# Changing a minibinder for an Amycolatopsis hydrolase fold, one side chain at a time

The target is an AB hydrolase-1 domain-containing protein from *Amycolatopsis*, possibly just one domain of it.

Target sequence: MLAFRETGPSGGVPVVLLHALGSNTGTWDDFAGRLARRVVAVDLPGHGDSAHVENYSLDAMADGVAELLGDEADLVGHSMGGRVAVLLAQRLPGRVRRLVVEDAGHRVHGSRPEEFAAVAGEFLGPA

Starting minibinder, 87 residues: GSSKKDLPLWLFFSMKNGEYELDVRASDGSGIKAKLKDKKLIPEKIESLNETLEEIYEYLKKVEEKGFEDPLEVAAEVLDIMLKRAQ

Predicted complex (target, then binder):
Amino acid sequence: MLAFRETGPSGGVPVVLLHALGSNTGTWDDFAGRLARRVVAVDLPGHGDSAHVENYSLDAMADGVAELLGDEADLVGHSMGGRVAVLLAQRLPGRVRRLVVEDAGHRVHGSRPEEFAAVAGEFLGPA
Amino acid sequence: GSSKKDLPLWLFFSMKNGEYELDVRASDGSGIKAKLKDKKLIPEKIESLNETLEEIYEYLKKVEEKGFEDPLEVAAEVLDIMLKRAQ
Repeated sequence: MLAFRETGPSGGVPVVLLHALGSNTGTWDDFAGRLARRVVAVDLPGHGDSAHVENYSLDAMADGVAELLGDEADLVGHSMGGRVAVLLAQRLPGRVRRLVVEDAGHRVHGSRPEEFAAVAGEFLGPA
Repeated sequence: GSSKKDLPLWLFFSMKNGEYELDVRASDGSGIKAKLKDKKLIPEKIESLNETLEEIYEYLKKVEEKGFEDPLEVAAEVLDIMLKRAQ
């Protein structure tokens, strides 16, 4: 099972955060602290505290994240994490409610955290 | 800040009750919104100098003309356009 960090209020539809290649759950610390939602930040395979795997396909990454999802989730992905999130939405119809993708090479969630949190938070709304 | 051509983009996509909403935004307030319902899509663009938003808009106009089967395939193609410049 992939490593993850859970923060914020208990209960409700979680916001699941998926980092970019070469990153880890720590990239989300500021953003997660600004949400009034249950947040689950995931270390993708071979990143942070998650175990390495022999094959790092998008499918393998999506399988690992799917084990952490409940009945519904809102997904936030950065670059590669965004590709994983879209694949999850395609494979798990009815279990992904809302999807936010931040493009590659621009970590606005870290460099302009107030701006990203305002836009993404408004879209994600209450649980 | 950065050049308007390099502004980061966000994709927001809602998947609820057969109604899908796609919203691609840059931090300067420019972007594209589209509702996808009953295999119809009508994109609305806010004026932008962002070249990637122009490419996304051109793609969505083609989808408006030709239709689509799966809204998630539309979202996946928008994501591919959005992320290609970072590869």

The binder's first strand pairs with the target's backbone from Arg97 to Asp103, resting side chains against target Val108, Phe116, Val119 and Phe123. The binder's second helix covers a neighboring patch that includes target Ser79, Arg83, Val86, Ala89 and Gln90.

Nothing here comes from an experiment: both the structures and the effects on binding are computed. Each step changes one binder residue in the current lead, which at first is the starting design.

## Step 1: Ser27→Asp

Binder Ser27 sits in a loop and grazes target Glu115. Which word fits the Asp variant's predicted binding: stronger or weaker?

Result: Neither; about equal. Asp27 forms a salt bridge with target Arg112 but also lies near the negative Glu115, so attraction and repulsion may cancel. Ser27 stays.

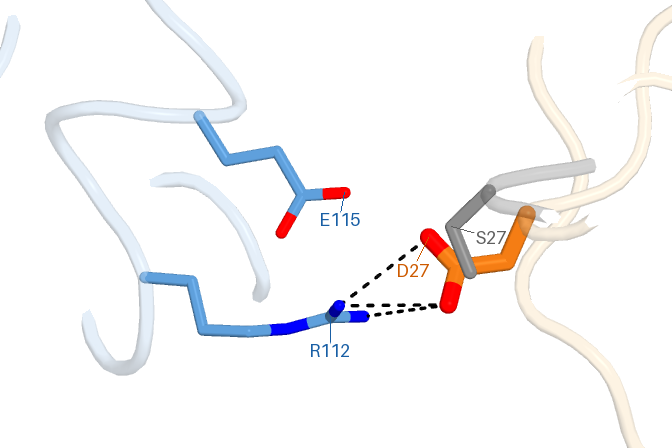
Ser27→Asp beside target Arg112 and Glu115, with the old side chain gray, the new one orange and target residues blue. Throughout, dashed lines are the polar contacts of just the one model drawn; the text goes by what most predictions agree on, which may be fewer bonds.

## Step 2: Leu83→Ile

Leu83, in the binder's second helix, nestles against target Ser79, Arg83, Asp103 and Ala104. Does Ile cost any predicted binding?

Result: No cost; it holds. Ile83 keeps only the Arg83 contact, and binder Met82 leaves target Asp103. The contacts don't explain why this is tolerated. With nothing gained, the change is dropped.

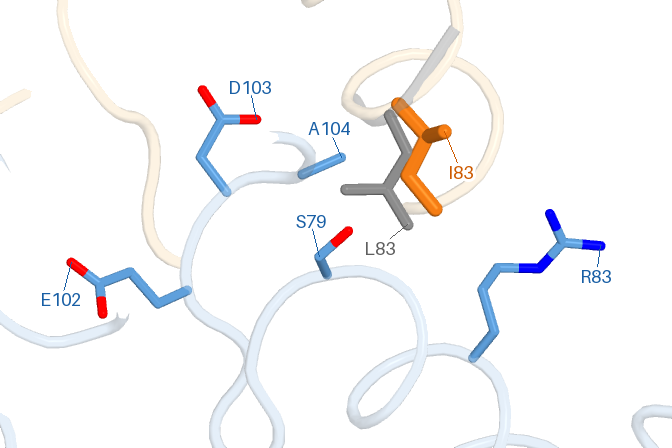
Leu83→Ile with target Ser79, Arg83, Asp103 and Ala104.

## Step 3: Leu11→Asn

Leu11, in the binder's first strand, shares a backbone hydrogen bond with target Val101. With Asn here, would you expect a stronger or weaker binder?

Result: Far weaker, by prediction, so Leu11 stays. The backbone bond survives, binder Phe12 gains target Ala120, and binder Leu83 loses target Asp103. These shifts seem too small for the drop; more likely, a polar amide is costly in a sheltered spot.

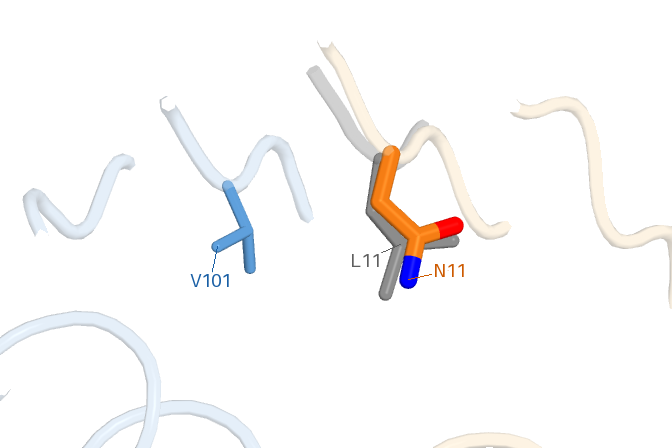
Leu11→Asn beside target Val101.

## Step 4: Ile32→Val

Ile32, in the binder's third strand, has no lasting contact with the target. Is the Val variant's modelled binding stronger or weaker?

Result: Stronger, and Val32 enters the current lead. It makes no consistent target contact either, so the interface offers no explanation. The smaller side chain may fit the binder's own fold better.

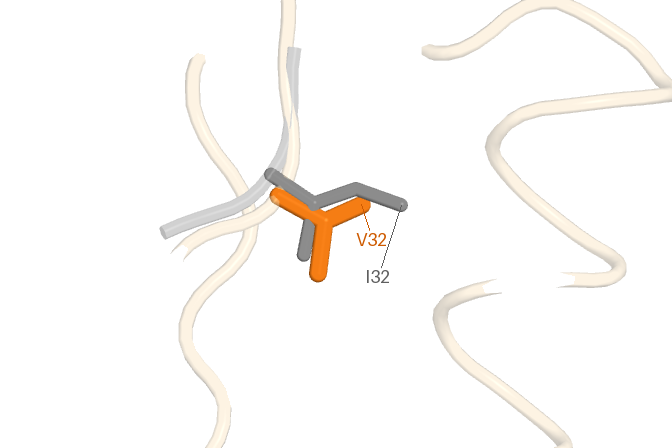
Ile32→Val, with no target residue near enough to draw.

## Step 5: Glu73→Lys

Binder Glu73, in the second helix, just brushes target Gln90. Does reversing its charge cost any predicted binding?

Result: No; binding holds in the model. Lys73 meets Gln90 just as lightly, suggesting that charge matters little at this edge. The current lead keeps Glu73.

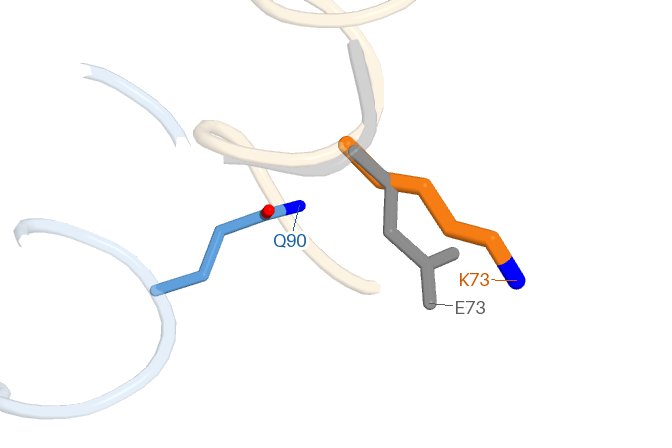
Glu73→Lys beside target Gln90.

## Step 6: Leu7→His

Binder Leu7, in the loop before the first strand, skims target Asp103 and His106. Would His make a stronger or weaker binder in the model?

Result: Neither; the prediction is comparable to before. His7 grazes target Arg112 instead, apparently trading one marginal position for another. Leu7 stays.

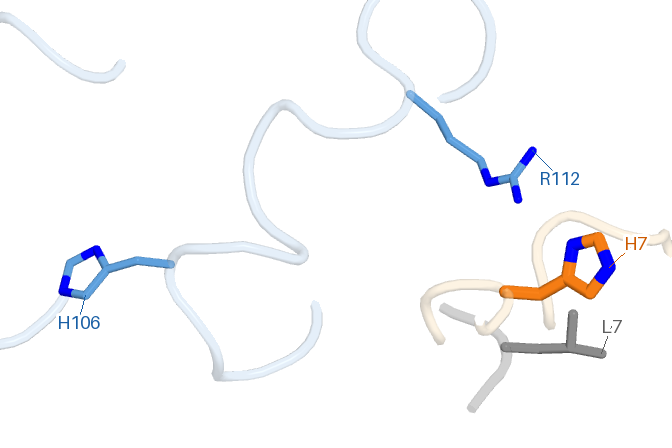
Leu7→His with target His106 and Arg112.

## Step 7: Leu72→Lys

Binder Leu72, in the second helix, leans on target Ala89 and Gln90. Pick the word for the Lys variant's predicted binding: stronger or weaker?

Result: Neither; about equal. Lys72 keeps both partners, probably through the hydrocarbon part of its side chain, although binder Met15 loses its hold on target Val96 and Arg97. Leu72 stays.

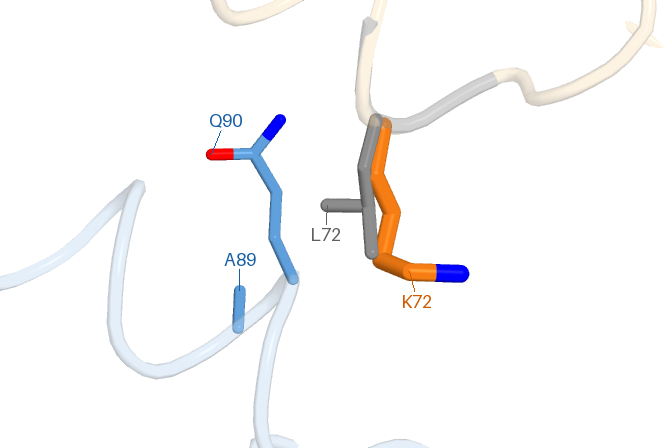
Leu72→Lys with target Ala89 and Gln90.

## Step 8: Met15→Gln

Binder Met15, in the first strand, rests on target Val96 and shares a backbone hydrogen bond with target Arg97. Is Gln predicted to cost us binding?

Result: No cost is predicted. Gln15 only brushes target Gly94, Val96 and Arg97. As in the previous step, this end of the strand seems able to loosen with little penalty. Met15 stays.

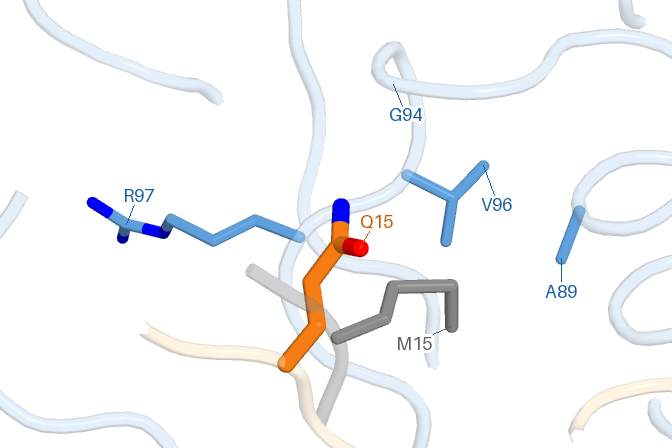
Met15→Gln with target Gly94, Val96 and Arg97.

## Step 9: Leu72→Ile

Binder Leu72 still lies against target Ala89 and Gln90. If it becomes Ile, would you expect a stronger or weaker binder?

Result: Neither; computed binding is comparable, and Leu72 stays. Ile72 touches the same pair. Since Lys does too, this patch seems undemanding about side-chain shape.

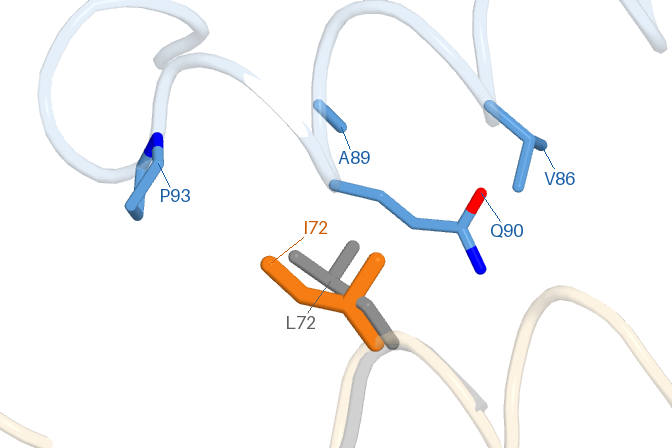
Leu72→Ile with target Val86, Ala89, Gln90 and Pro93.

## Step 10: Phe13→Met

Binder Phe13, in the first strand, lies against target Leu99 and hydrogen-bonds to it, backbone to backbone. Which describes the Met variant's predicted binding: stronger or weaker?

Result: Stronger, so Met13 joins Val32 in the current lead. Both interactions with Leu99 remain, and binder Met15 now reaches target Arg98. A flexible hydrophobic chain may settle between the proteins more easily than a rigid ring.

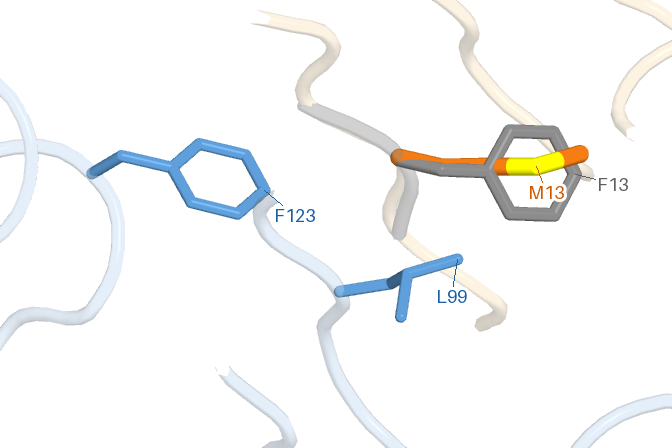
Phe13→Met with target Leu99 and Phe123.

## Step 11: Leu83→Phe

Binder Leu83 occupies the helix position facing target Ser79, Arg83, Asp103 and Ala104. Does Phe cost anything in modelled binding?

Result: No, it gains predicted binding, and Phe83 is carried forward. The ring keeps those partners and adds target Val101, which binder Met82 gives up. Binder Arg85 also recovers the salt bridge to Asp103 that it has in the starting design. Phe probably fills this hollow more completely than Leu or Ile.

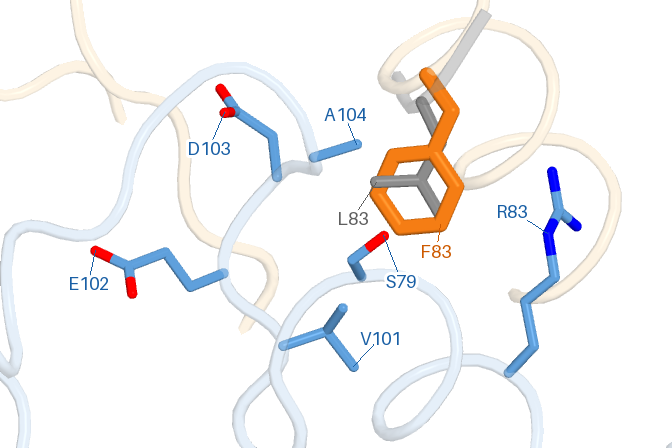
Leu83→Phe with target Ser79, Arg83, Val101, Asp103 and Ala104.

## Step 12: Leu7→Phe

Binder loop residue Leu7 makes only glancing contact with target Asp103 and His106. With Phe, would you predict a stronger or weaker binder?

Result: Weaker in the model, so Leu7 stays. Phe7 merely grazes His106. Such faint contacts explain little; perhaps the loop accommodates Leu and His more easily than this larger ring.

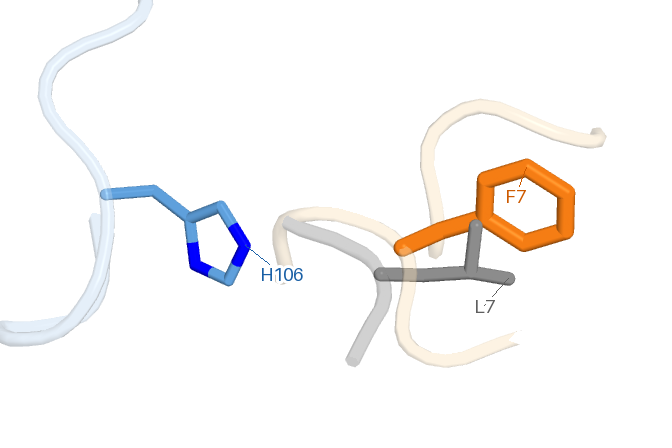
Leu7→Phe beside target His106.

## Step 13: Phe83→Trp

Binder Phe83 contacts target Ser79, Arg83, Val101, Asp103 and Ala104. Is the Trp variant's computed binding stronger or weaker?

Result: Weaker, and Phe83 stays. Trp83 loses Val101 and Ala104. Binder Leu9 and Leu79 also stop pressing against target Asp103 and Arg83, respectively, and binder Trp10 loses a hydrogen bond to target Glu102. The double ring probably overfills a space that Phe fits.

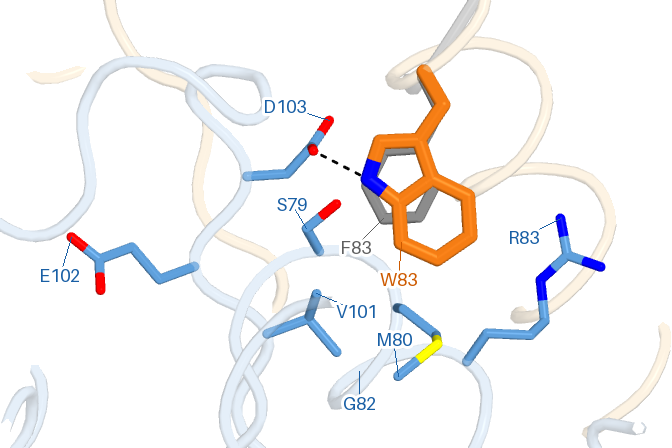
Phe83→Trp with target Ser79, Arg83, Val101 and Asp103.

## Step 14: Leu9→Met

Binder Leu9, in the first strand, rests against target Asp103 and hydrogen-bonds to it through its backbone. Does Met cost any predicted binding?

Result: No; it holds. Met9 loses the close packing but keeps the hydrogen bonds, which probably matter more here. The current lead keeps Leu9.

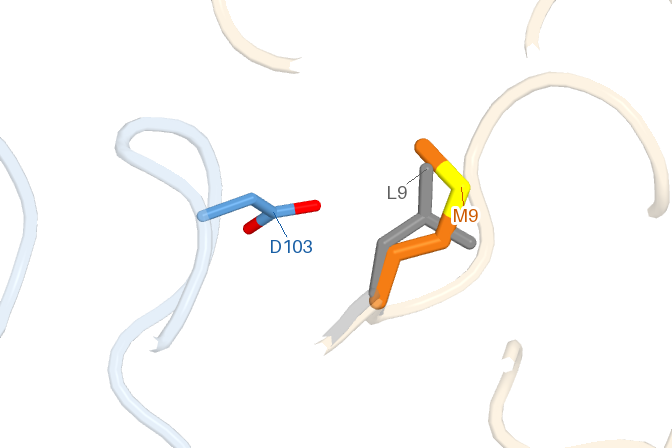
Leu9→Met beside target Asp103.

## Step 15: Glu73→Leu

Binder Glu73 lies at the fringe, in light contact with target Gln90. Would Leu give a stronger or weaker binder in the model?

Result: Neither; the prediction is much as before, and Glu73 stays. Leu73 also just brushes Gln90. Negative, positive and nonpolar side chains fare alike, so this position likely contributes little.

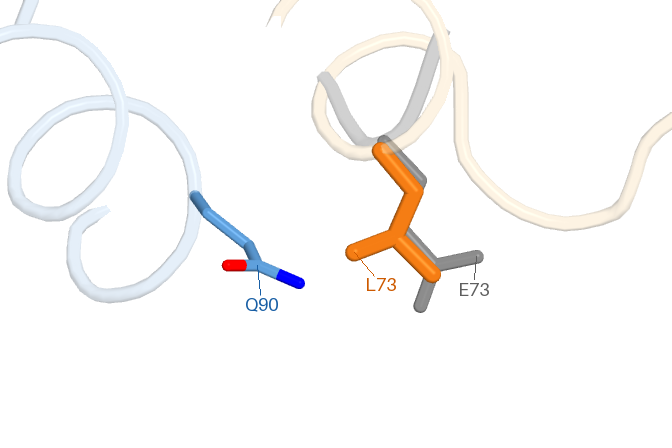
Glu73→Leu beside target Gln90.

## Step 16: Leu11→Phe

Binder Leu11 pairs with the backbone of target Val101. What is your call on the Phe variant's predicted binding: stronger or weaker?

Result: Weaker, so Leu11 stays. Phe11 keeps the backbone bond and presses against Val101, while binder Trp10 gains target Glu115. However, Trp10 loses its hydrogen bond to target Glu102, and binder Leu9 and Leu79 lose their snug fit with target Asp103 and Arg83. The extra bulk seems to unsettle neighboring contacts.

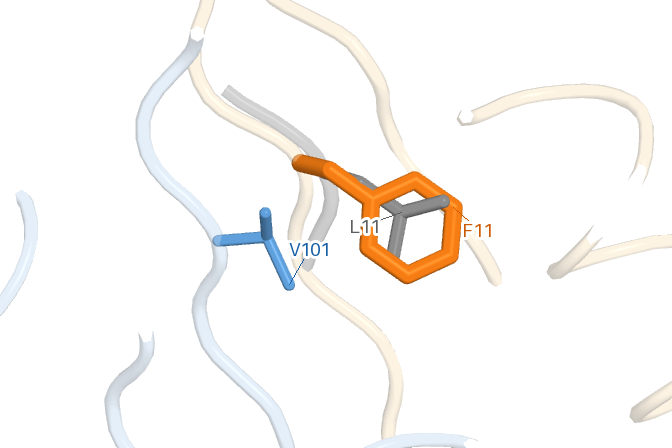
Leu11→Phe beside target Val101.

## Step 17: Trp10→Thr

Binder Trp10, in the first strand, hydrogen-bonds to target Glu102 and lies against it and target Val108, Phe116 and Val119. Does Thr cost us any modelled binding?

Result: Yes, predicted binding falls, and Trp10 stays. Thr10 only skims target Val100, Val101, Glu102 and Phe116, and binder Leu9 no longer rests on target Asp103. Thr is probably too short to cover this largely hydrophobic patch.

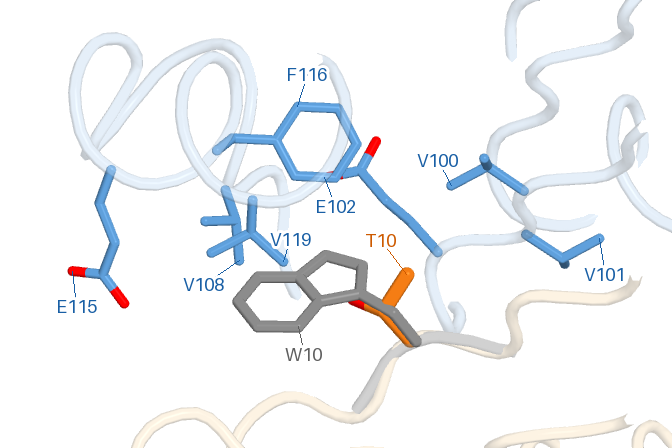
Trp10→Thr with target Glu102, Val108, Phe116 and Val119.

## Step 18: Leu11→Gln

Binder Leu11 sits within the paired strand, backbone-bonded to target Val101. If it becomes Gln, would you expect a stronger or weaker binder?

Result: Far weaker in the prediction, and Leu11 stays. The backbone bond persists, but binder Trp10 loses its hydrogen bond to target Glu102. With Asn and Gln both costing more than Phe, this position appears to need hydrophobicity first and moderate size second.

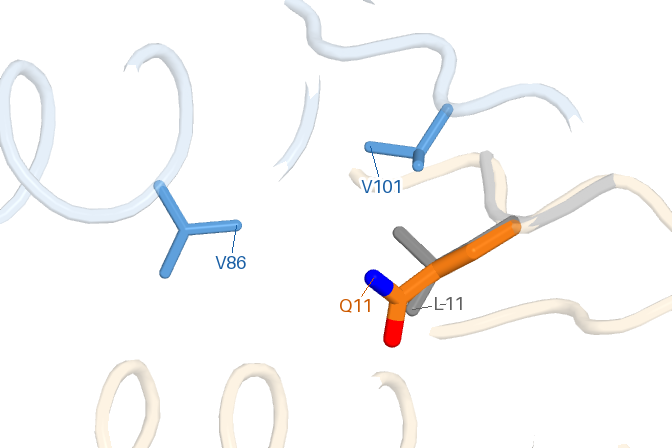
Leu11→Gln with target Val86 and Val101.

## The best design: Phe13→Met/Ile32→Val/Leu83→Phe

With these three changes, the design is predicted to bind far better than the starting one, and its interface is modelled with confidence.

Final sequence: GSSKKDLPLWLFMSMKNGEYELDVRASDGSGVKAKLKDKKLIPEKIESLNETLEEIYEYLKKVEEKGFEDPLEVAAEVLDIMFKRAQ

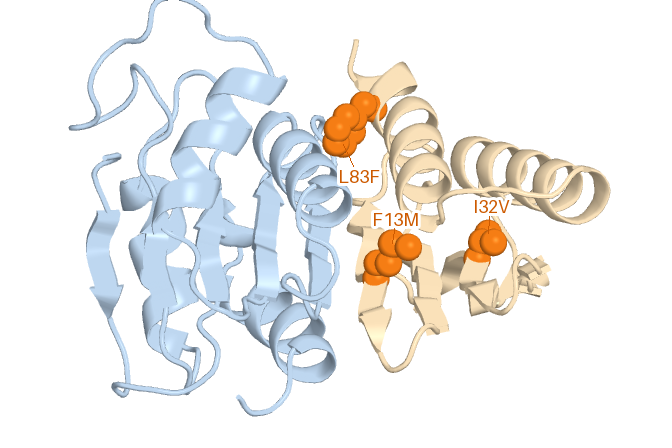
The final complex, with the target pale blue, the binder pale orange and the changed side chains as orange spheres.

## What this target wants from a binder

The predictions favor a strand whose positions 9, 11, 13 and 15 pair with the backbones of target Asp103, Val101, Leu99 and Arg97. Along it, they prefer a large aromatic Trp at 10, a medium hydrophobic Leu at 11 and a flexible Met at 13. Binder Phe12 covers target Val100, Val119 and Phe123, though no alternative is tested.

On the binder's helix, they favor Phe at 83, large enough to reach target Val101. Nearby, binder Asp80 and Arg85 form salt bridges with target Arg83 and Asp103, also untested. Away from the interface, Val is preferred to Ile at binder position 32, while positions 9, 15, 27, 72 and 73 tolerate the changes tried.

The predictions argue against extra bulk in the binder (Phe at 7 or 11, Trp at 83), against shrinking Trp10 and, above all, against a polar side chain at position 11.